# Designing a minibinder against glutathione peroxidase

A tryptophan offers its broad aromatic ring from a loop of our target, glutathione peroxidase from Salinibacterium hongtaonis. Facing this mostly loop-built site is a 64-residue minibinder with two helices. All structures and outcomes here are computational predictions of the interface, not measurements.

Target sequence: MTEPTTAADLADIPLTRIDGTSAKFGDYADGPVLVVNVASRCGLAPQYEQLEELQQKYGERGFTVLGFPSNQFAQELKTSEDISEYCSTTWGVTFPMFEKTKVNGRHKHPLYAELHRAKDPSGLAGPVVWNFEKFLVLPSGEVRRFRPTTKPDDPAIVDLIEANLPPAQNASDEGAN

Starting binder: MTYREELEALQELMIKLEKAYIRIAEAIENKELSEELQRLMERIMRRAVFITAYLEDKVEEEEQ

Here is the predicted structure of the unmutated complex.
């Protein structure tokens, strides 16, 4: 009946960056995209560090983390300015961050309305269950979902990122002349 | 107890449960038990989300 959510279904979805400027999901979707709902006061906030490490490791090869703050689990700061300052100063976050977003319920953001259709490894779709739920949008259009307790550096996530990027350039090219 | 107070109480409970879960999960060395705890926590989170949605609807109706 329903098809899995694809990258093409997401490309035209409007986004608002944390500084208030406009974007579309497709602006980031040249390579794999890891979409994560986040919250500054969550006990899982150390995952910010791991998310940034992924961005630093794979960003030049087309991978992007997109961070969506949400207070729907009552653990986010009040203003975008406070959220942005916290992320950059505490965790060194450089990946794109967006405006505070509803991820569940009748007023959820259209991006999350589509992402709810993605199944986790146990075959379960549905609402975001806590802070730091992860959706890996692949260039093929497939969306893979990981629950909050799966760390960003989990081999299941890392292996999928690597499988969907070109091989890293290595030192053998350096010595061609 | 108003629906808003019920919603806030659920949120407080889930935050305390998260904190406890993180400490227990970091301490468990038995992989099978750690995975069982993780599955249990995910089931609890999922049920709490549906209750939250119900209470949010009631709060919206109450405060109109």
């Amino acid at each position: 009946m329903t098809e899995p959510t694809t990258a093409a279904d997401l490309a035209d979805i409007p986004l608002t960056r944390i500084d208030g400027t406009s974007a579309k999901f497709g602006d980031y979707a040249d390579g794999p995209v890891l979409v994560v709902n986040v919250a500054s006061r969550c006990g899982l906030a150390p995952q910010y560090e791991q998310l940034e490490e992924l961005q630093q490791k794979y960003g030049e090869r087309g991978f992007t983390v997109l961070g969506f703050p949400s207070n729907q689990f009552a653990q986010e700061l009040k203003t975008s300015e406070d959220i942005s300052e916290y992320c950059s100063t505490t965790w060194g976050v450089t990946f794109p961050m967006f405006e505070k977003t509803k991820v569940n319920g009748r007023h959820k953001h259209p991006l999350y309305a589509e992402l709810h259709r993605a199944k986790d490894p146990s075959g379960l779709a549905g609402p975001v269950v806590w802070n730091f739920e992860k959706f890996l949008v692949l260039p093929s259009g497939e969306v893979r979902r990981f629950r909050p307790t799966t760390k960003p550096d989990d081999p299941a996530i890392v292996d999928l990122i690597e499988a969907n990027l070109p091989p890293a350039q290595n030192a053998s090219d350096e010595g061609a002349n | 107890m108003t629906y808003r107070e019920e919603l806030e109480a659920l949120q407080e409970l889930m935050i305390k449960l998260e904190k406890a879960y993180i400490r227990i999960a970091e301490a468990i060395e038995n992989k099978e038990l750690s995975e069982e705890l993780q599955r249990l926590m995910e089931r609890i989170m999922r049920r709490a989300v549906f209750i939250t949605a119900y209470l949010e609807d009631k709060v919206e109706e109450e405060e109109q």

The binder's first helix lies against the target's tryptophan, W130, and the stretches G43–L44 and A74–Q75. Its second helix runs past the target's T149, R147, V129, P127 and R106. Each trial mutates the incumbent, the best binder so far, and is compared with it.

## Trial 1: I15R

Does I15R improve predicted recognition of the target?

Result: No, it worsens. I15, in the first helix, rests against the target's Q75 and W130. Arginine keeps Q75 but loses the tryptophan, so a flexible, charged side chain seems a poor substitute for a hydrophobic one beside that ring.

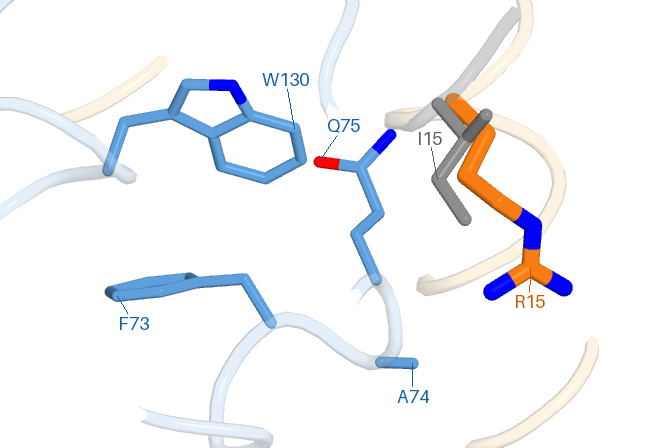
I15R beside the target's F73, A74, Q75 and W130, with the old side chain gray, the new one orange and target residues blue. These views use one predicted model apiece and draw its polar contacts as dashes; a bond that most other predictions lack is treated as absent in the text.

## Trial 2: Q11E

How does Q11E affect the computed favourability of binding?

Result: It is essentially unaffected. Q11, a turn earlier in the helix, leans on the target's A74, which glutamate only grazes. That contact appears to contribute little, and the incumbent stays.

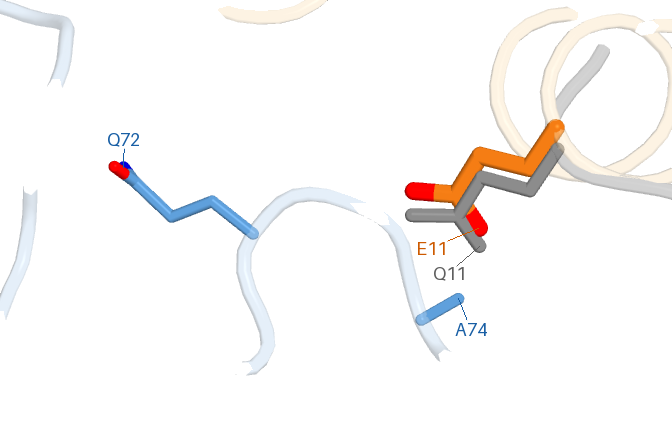
Q11E with the target's Q72 and A74.

## Trial 3: V49N

Does V49N improve the modelled fit to the target?

Result: No, predicted binding worsens. V49, in the second helix, sits against the target's P127 and V129. Asparagine trades both for a hydrogen bond to the target's N104, which apparently cannot repay the lost nonpolar contact.

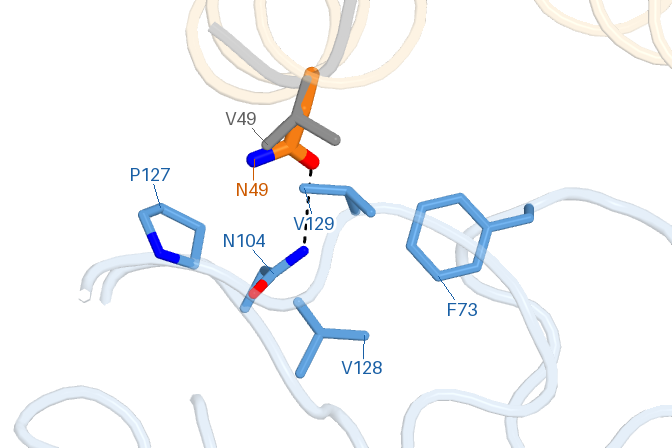
V49N with the target's N104, P127 and V129.

## Trial 4: Q11Y

How should Q11Y rank against the incumbent in predicted binding?

Result: Below it. Tyrosine keeps glutamine's contact with the target's A74, reaches Q72 and F73, and hydrogen-bonds to the Q72 backbone. These gains do not explain the decline, but they show that touching more of the target need not help.

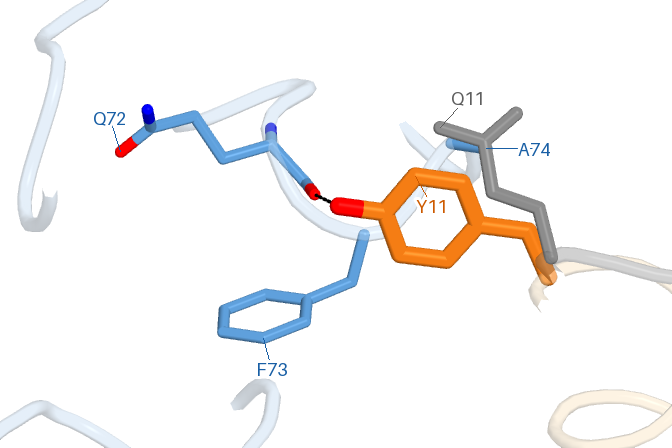
Q11Y with the target's Q72, F73 and A74.

## Trial 5: Q11L + I15V

What happens to predicted binding with Q11L + I15V?

Result: It gets weaker. L11 adds the target's F73 to the existing A74 contact, while the smaller V15 still meets Q75 and W130. Farther away, the binder's E60 switches its salt bridge from the target's R106 to K102, and the binder's E61 pairs with R106. Valine may cover the tryptophan less well, but neither mutation is tested alone.

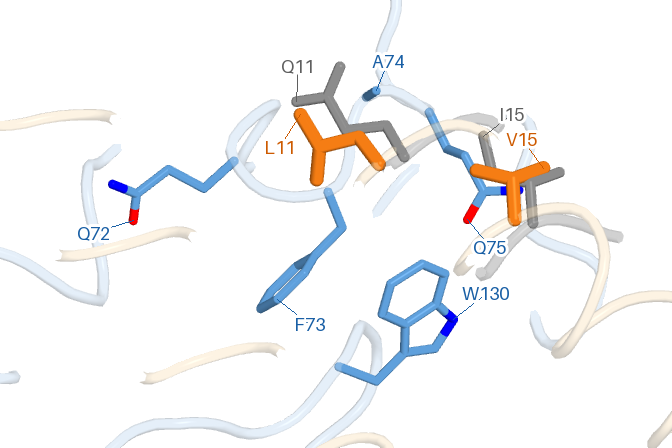
Q11L + I15V with the target's F73, A74, Q75 and W130.

## Trial 6: V49H

Does V49H give better predicted recognition of the target?

Result: No, it worsens. Histidine retains valine's contact with the target's P127 but exchanges V129 for N104. Like asparagine, this more polar residue probably suits the proline and valine surface poorly.

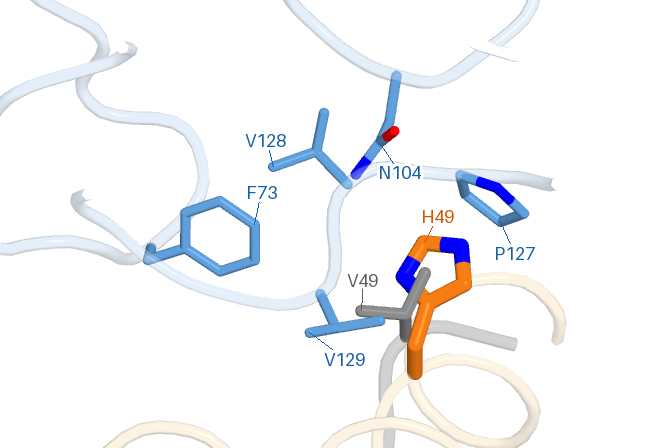
V49H with the target's N104, P127 and V129.

## Trial 7: E61D

How does the computed favourability of binding respond to E61D?

Result: It goes up. E61, near the end of the second helix, has no lasting target contact, whereas aspartate forms a salt bridge with the target's R106. The charge is the same, so the shorter side chain probably positions it better. E61D joins the incumbent.

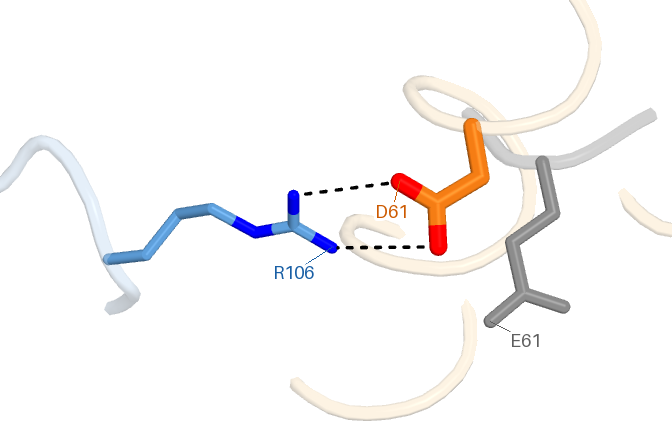
E61D with the target's R106.

## Trial 8: E42K + D57A

Does E42K + D57A improve modelled complementarity at the interface?

Result: No, predicted binding worsens sharply. In the second helix, E42 lies against the target's R147 and hydrogen-bonds to T149; lysine merely brushes T149 and puts positive charge near an arginine. D57 forms a salt bridge with the target's R106, which alanine cannot make and hardly reaches. Either change could be costly, and their shares are unknown.

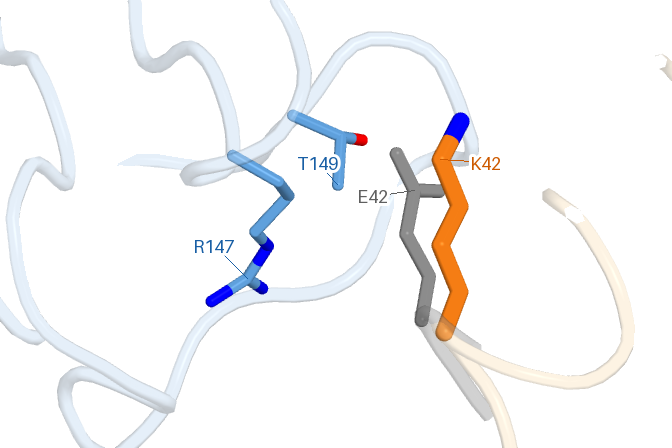
E42K with the target's R147 and T149.

## Trial 9: V49Y + F50M

Where does V49Y + F50M rank against the incumbent in predicted binding?

Result: Far below it. Y49 keeps the target's P127 and V129 and adds N104, but M50 loses the hold that phenylalanine has on P127. The binder's D57 also lies less closely against the target's R106. Crowding by tyrosine and loss of the ring at position 50 are both plausible causes.

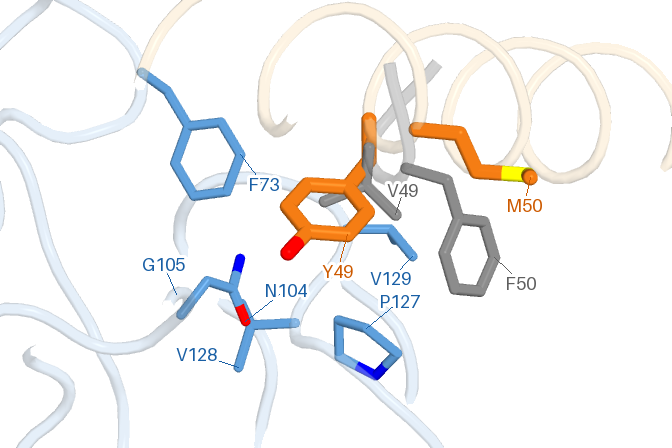
V49Y + F50M with the target's N104, P127 and V129.

## Trial 10: Y21R

What is expected to happen to binding with Y21R?

Result: It weakens. Y21, in the first helix, rests on the target's T149, which arginine scarcely meets. The binder's E18 loses hydrogen bonds to the target's G43 backbone and W130, and the binder's Q38 loses close contact with T149. New contacts, from the binder's M14 to the target's F73 and the binder's E56 to the target's Q72, do not compensate. The tyrosine may help seat the whole binder.

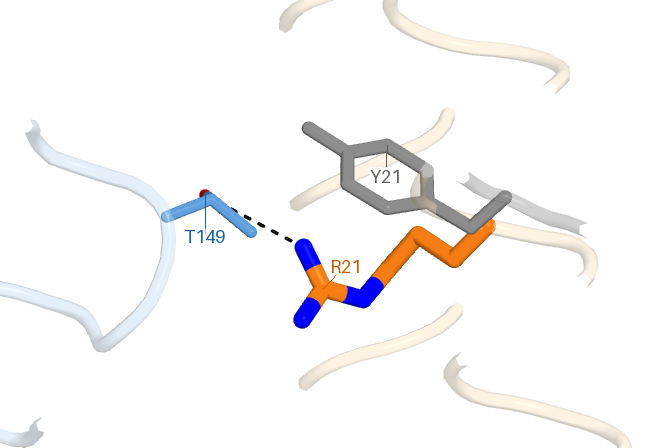
Y21R with the target's T149.

## Trial 11: I22L + R46Y

Does I22L + R46Y improve predicted recognition?

Result: No; it is about the same. L22, in the first helix, meets the target's G43 and L44 as isoleucine does. Y46, in the second, takes over arginine's contacts with the target's L124 and V129, suggesting that nonpolar bulk can serve here without the charge. The pair is not carried forward.

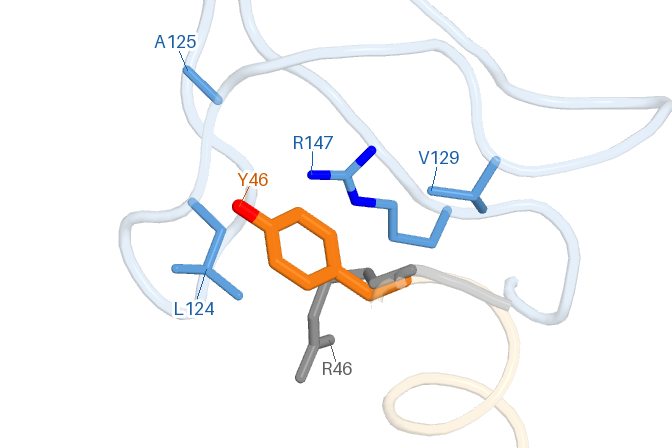
R46Y with the target's L124, A125, V129 and R147.

## Trial 12: A53I

How is the computed favourability of binding affected by A53I?

Result: It goes up. A53, a helical turn beyond V49, makes no consistent target contact. Isoleucine reaches the target's N104 and P127, probably filling empty space and extending the nonpolar patch formed by the binder's V49 and F50. A53I joins the incumbent.

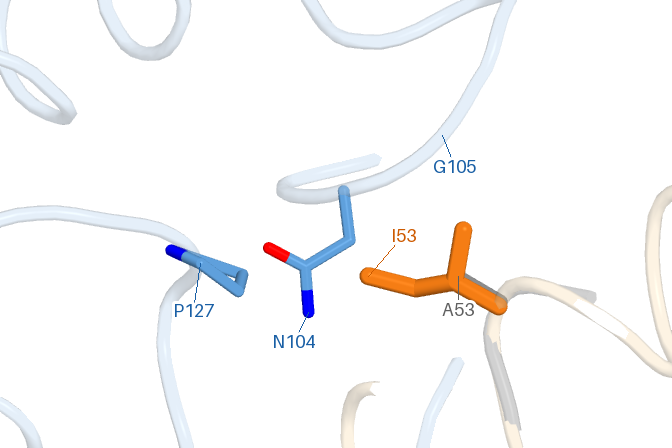
A53I with the target's N104, G105 and P127.

## Trial 13: E18L

Does E18L improve the modelled fit at the interface?

Result: No, predicted binding is roughly unchanged. E18, in the first helix, lies against the target's W130 and hydrogen-bonds to it, to Q75 and to the G43 backbone. Leucine gives up those bonds but contacts the target's L44 and W130. Hydrophobic contact seems to offset the lost polar network, and the incumbent keeps E18.

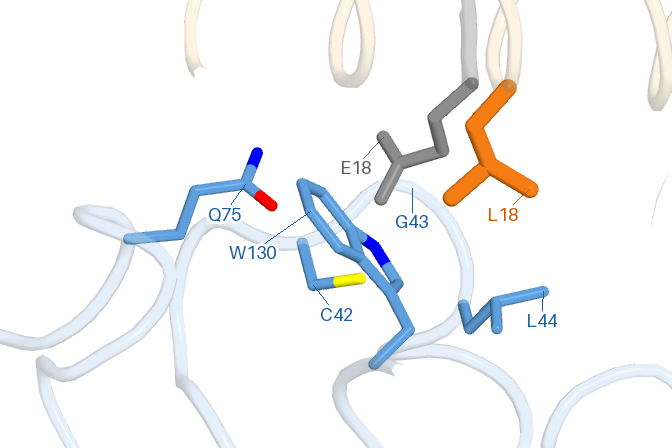
E18L with the target's G43, L44, Q75 and W130.

## Trial 14: E42A + R46E

How should E42A + R46E rank against the incumbent in predicted binding?

Result: Far below it. A42 loses glutamate's hydrogen bond to the target's T149 and only skims V129, while E46 keeps the target's V129 but loses L124. The binder's E18 and Q38 also lose the same contacts as with Y21R. Shortening both side chains may unsettle the interface, though neither can be blamed alone.

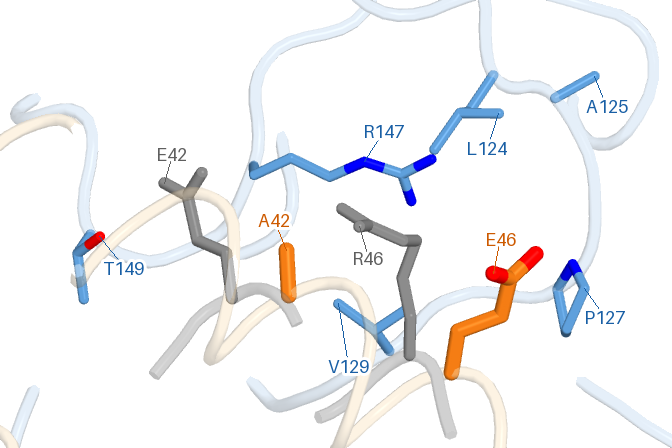
E42A + R46E with the target's L124, V129, R147 and T149.

## Trial 15: I22L + E42I

What happens to predicted binding if we go with I22L + E42I?

Result: It improves. L22 preserves contact with the target's G43 and L44. I42 gives up the hydrogen bond to the target's T149 and settles against R147, whose long side chain offers nonpolar surface as well as charge. The binder's Q38 loses its hydrogen bond to T149, while its Q11 and R46 gain bonds to the backbone of the target's Q72 and A125, respectively. The neutral outcome of I22L + R46Y hints that E42I matters more, without isolating it. Both mutations join the incumbent.

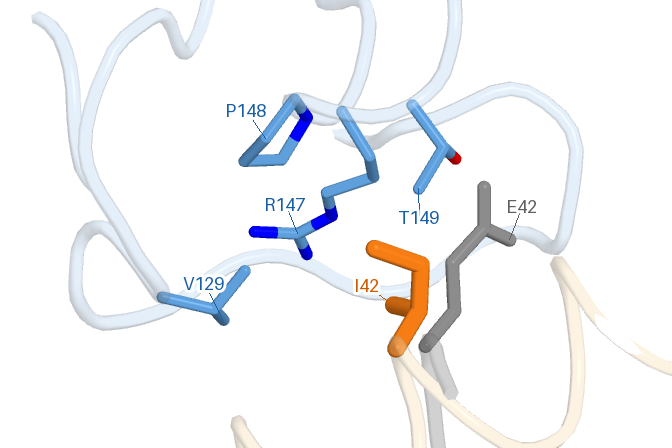
E42I with the target's V129, R147, P148 and T149.

## Trial 16: Q64R

Does Q64R confer better predicted recognition of the target?

Result: No; it is essentially unaffected. Position 64 is the binder's last residue, beyond the second helix, and neither side chain holds a contact with the target. The incumbent stays.

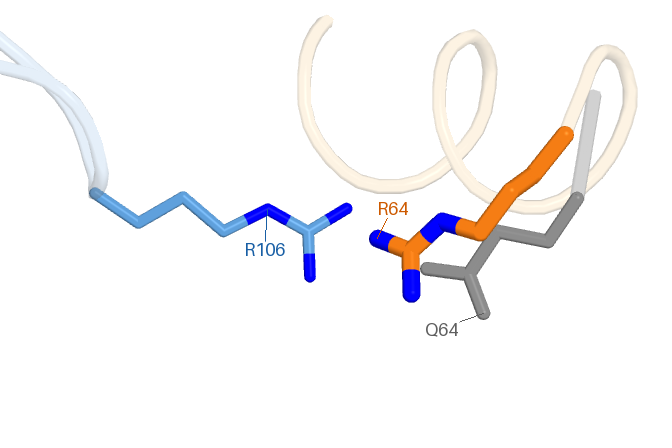
Q64R with the target's R106.

## Trial 17: I42M

What does I42M do to the computed favourability of binding?

Result: It goes down. Methionine keeps isoleucine's contact with the target's R147 and extends to P148 and T149, so lost contacts do not explain the decline. A compact, branched side chain may cost less to hold in place than a long, flexible one. I42 stays.

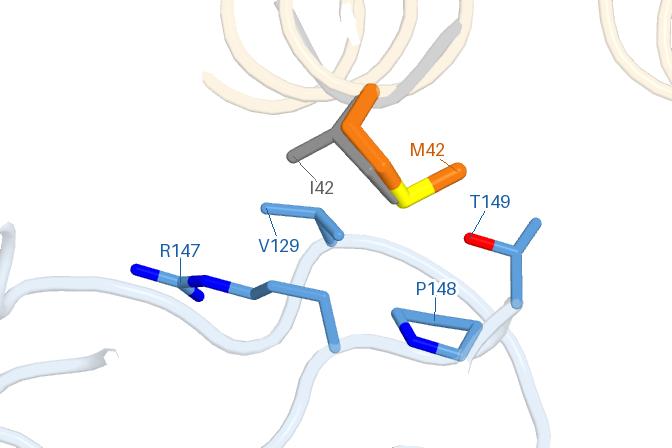
I42M with the target's R147, P148 and T149.

## The best design

The best design carries I22L + E42I + A53I + E61D. Its interface is predicted with confidence, and its computed binding is far better than that of the starting binder.

Final sequence: MTYREELEALQELMIKLEKAYLRIAEAIENKELSEELQRLMIRIMRRAVFITIYLEDKVEDEEQ

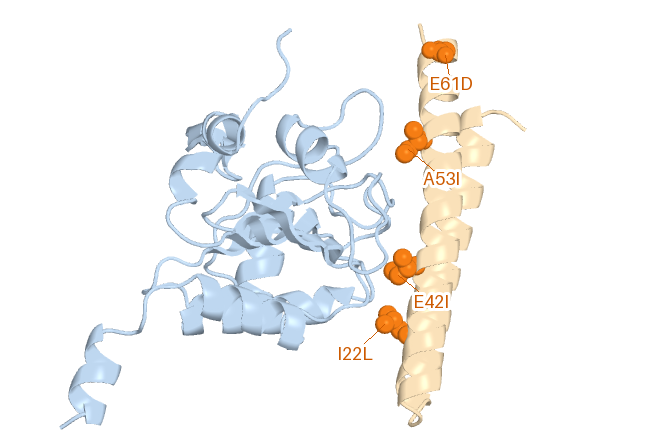
The final complex, with the target pale blue, the binder pale orange and the side chains that differ from the start as orange spheres.

## What this target wants

The predictions favor nonpolar cover for the target's W130, supplied by the binder's M14, I15 and M45. Binder position 18 accepts either a hydrogen-bonding glutamate or a leucine, and position 22 appears to take isoleucine or leucine against the target's G43 and L44.

Around the target's P127 and V129, they favor a compact valine at binder position 49 and isoleucine at 53, alongside F50. A bulky residue at binder position 46 maintains contact with the target's L124. They also favor Y21 against the target's T149, and isoleucine over methionine at binder position 42, beside the target's R147. The target's R106 draws salt bridges from the binder's D57, E60 and D61, with aspartate preferred to glutamate at 61.

The predictions discourage arginine at binder positions 15 and 21, asparagine or histidine at 49, and tyrosine at 11. The largest losses come from E42K + D57A, V49Y + F50M and E42A + R46E, so those pairs are best avoided, although their individual effects remain unresolved.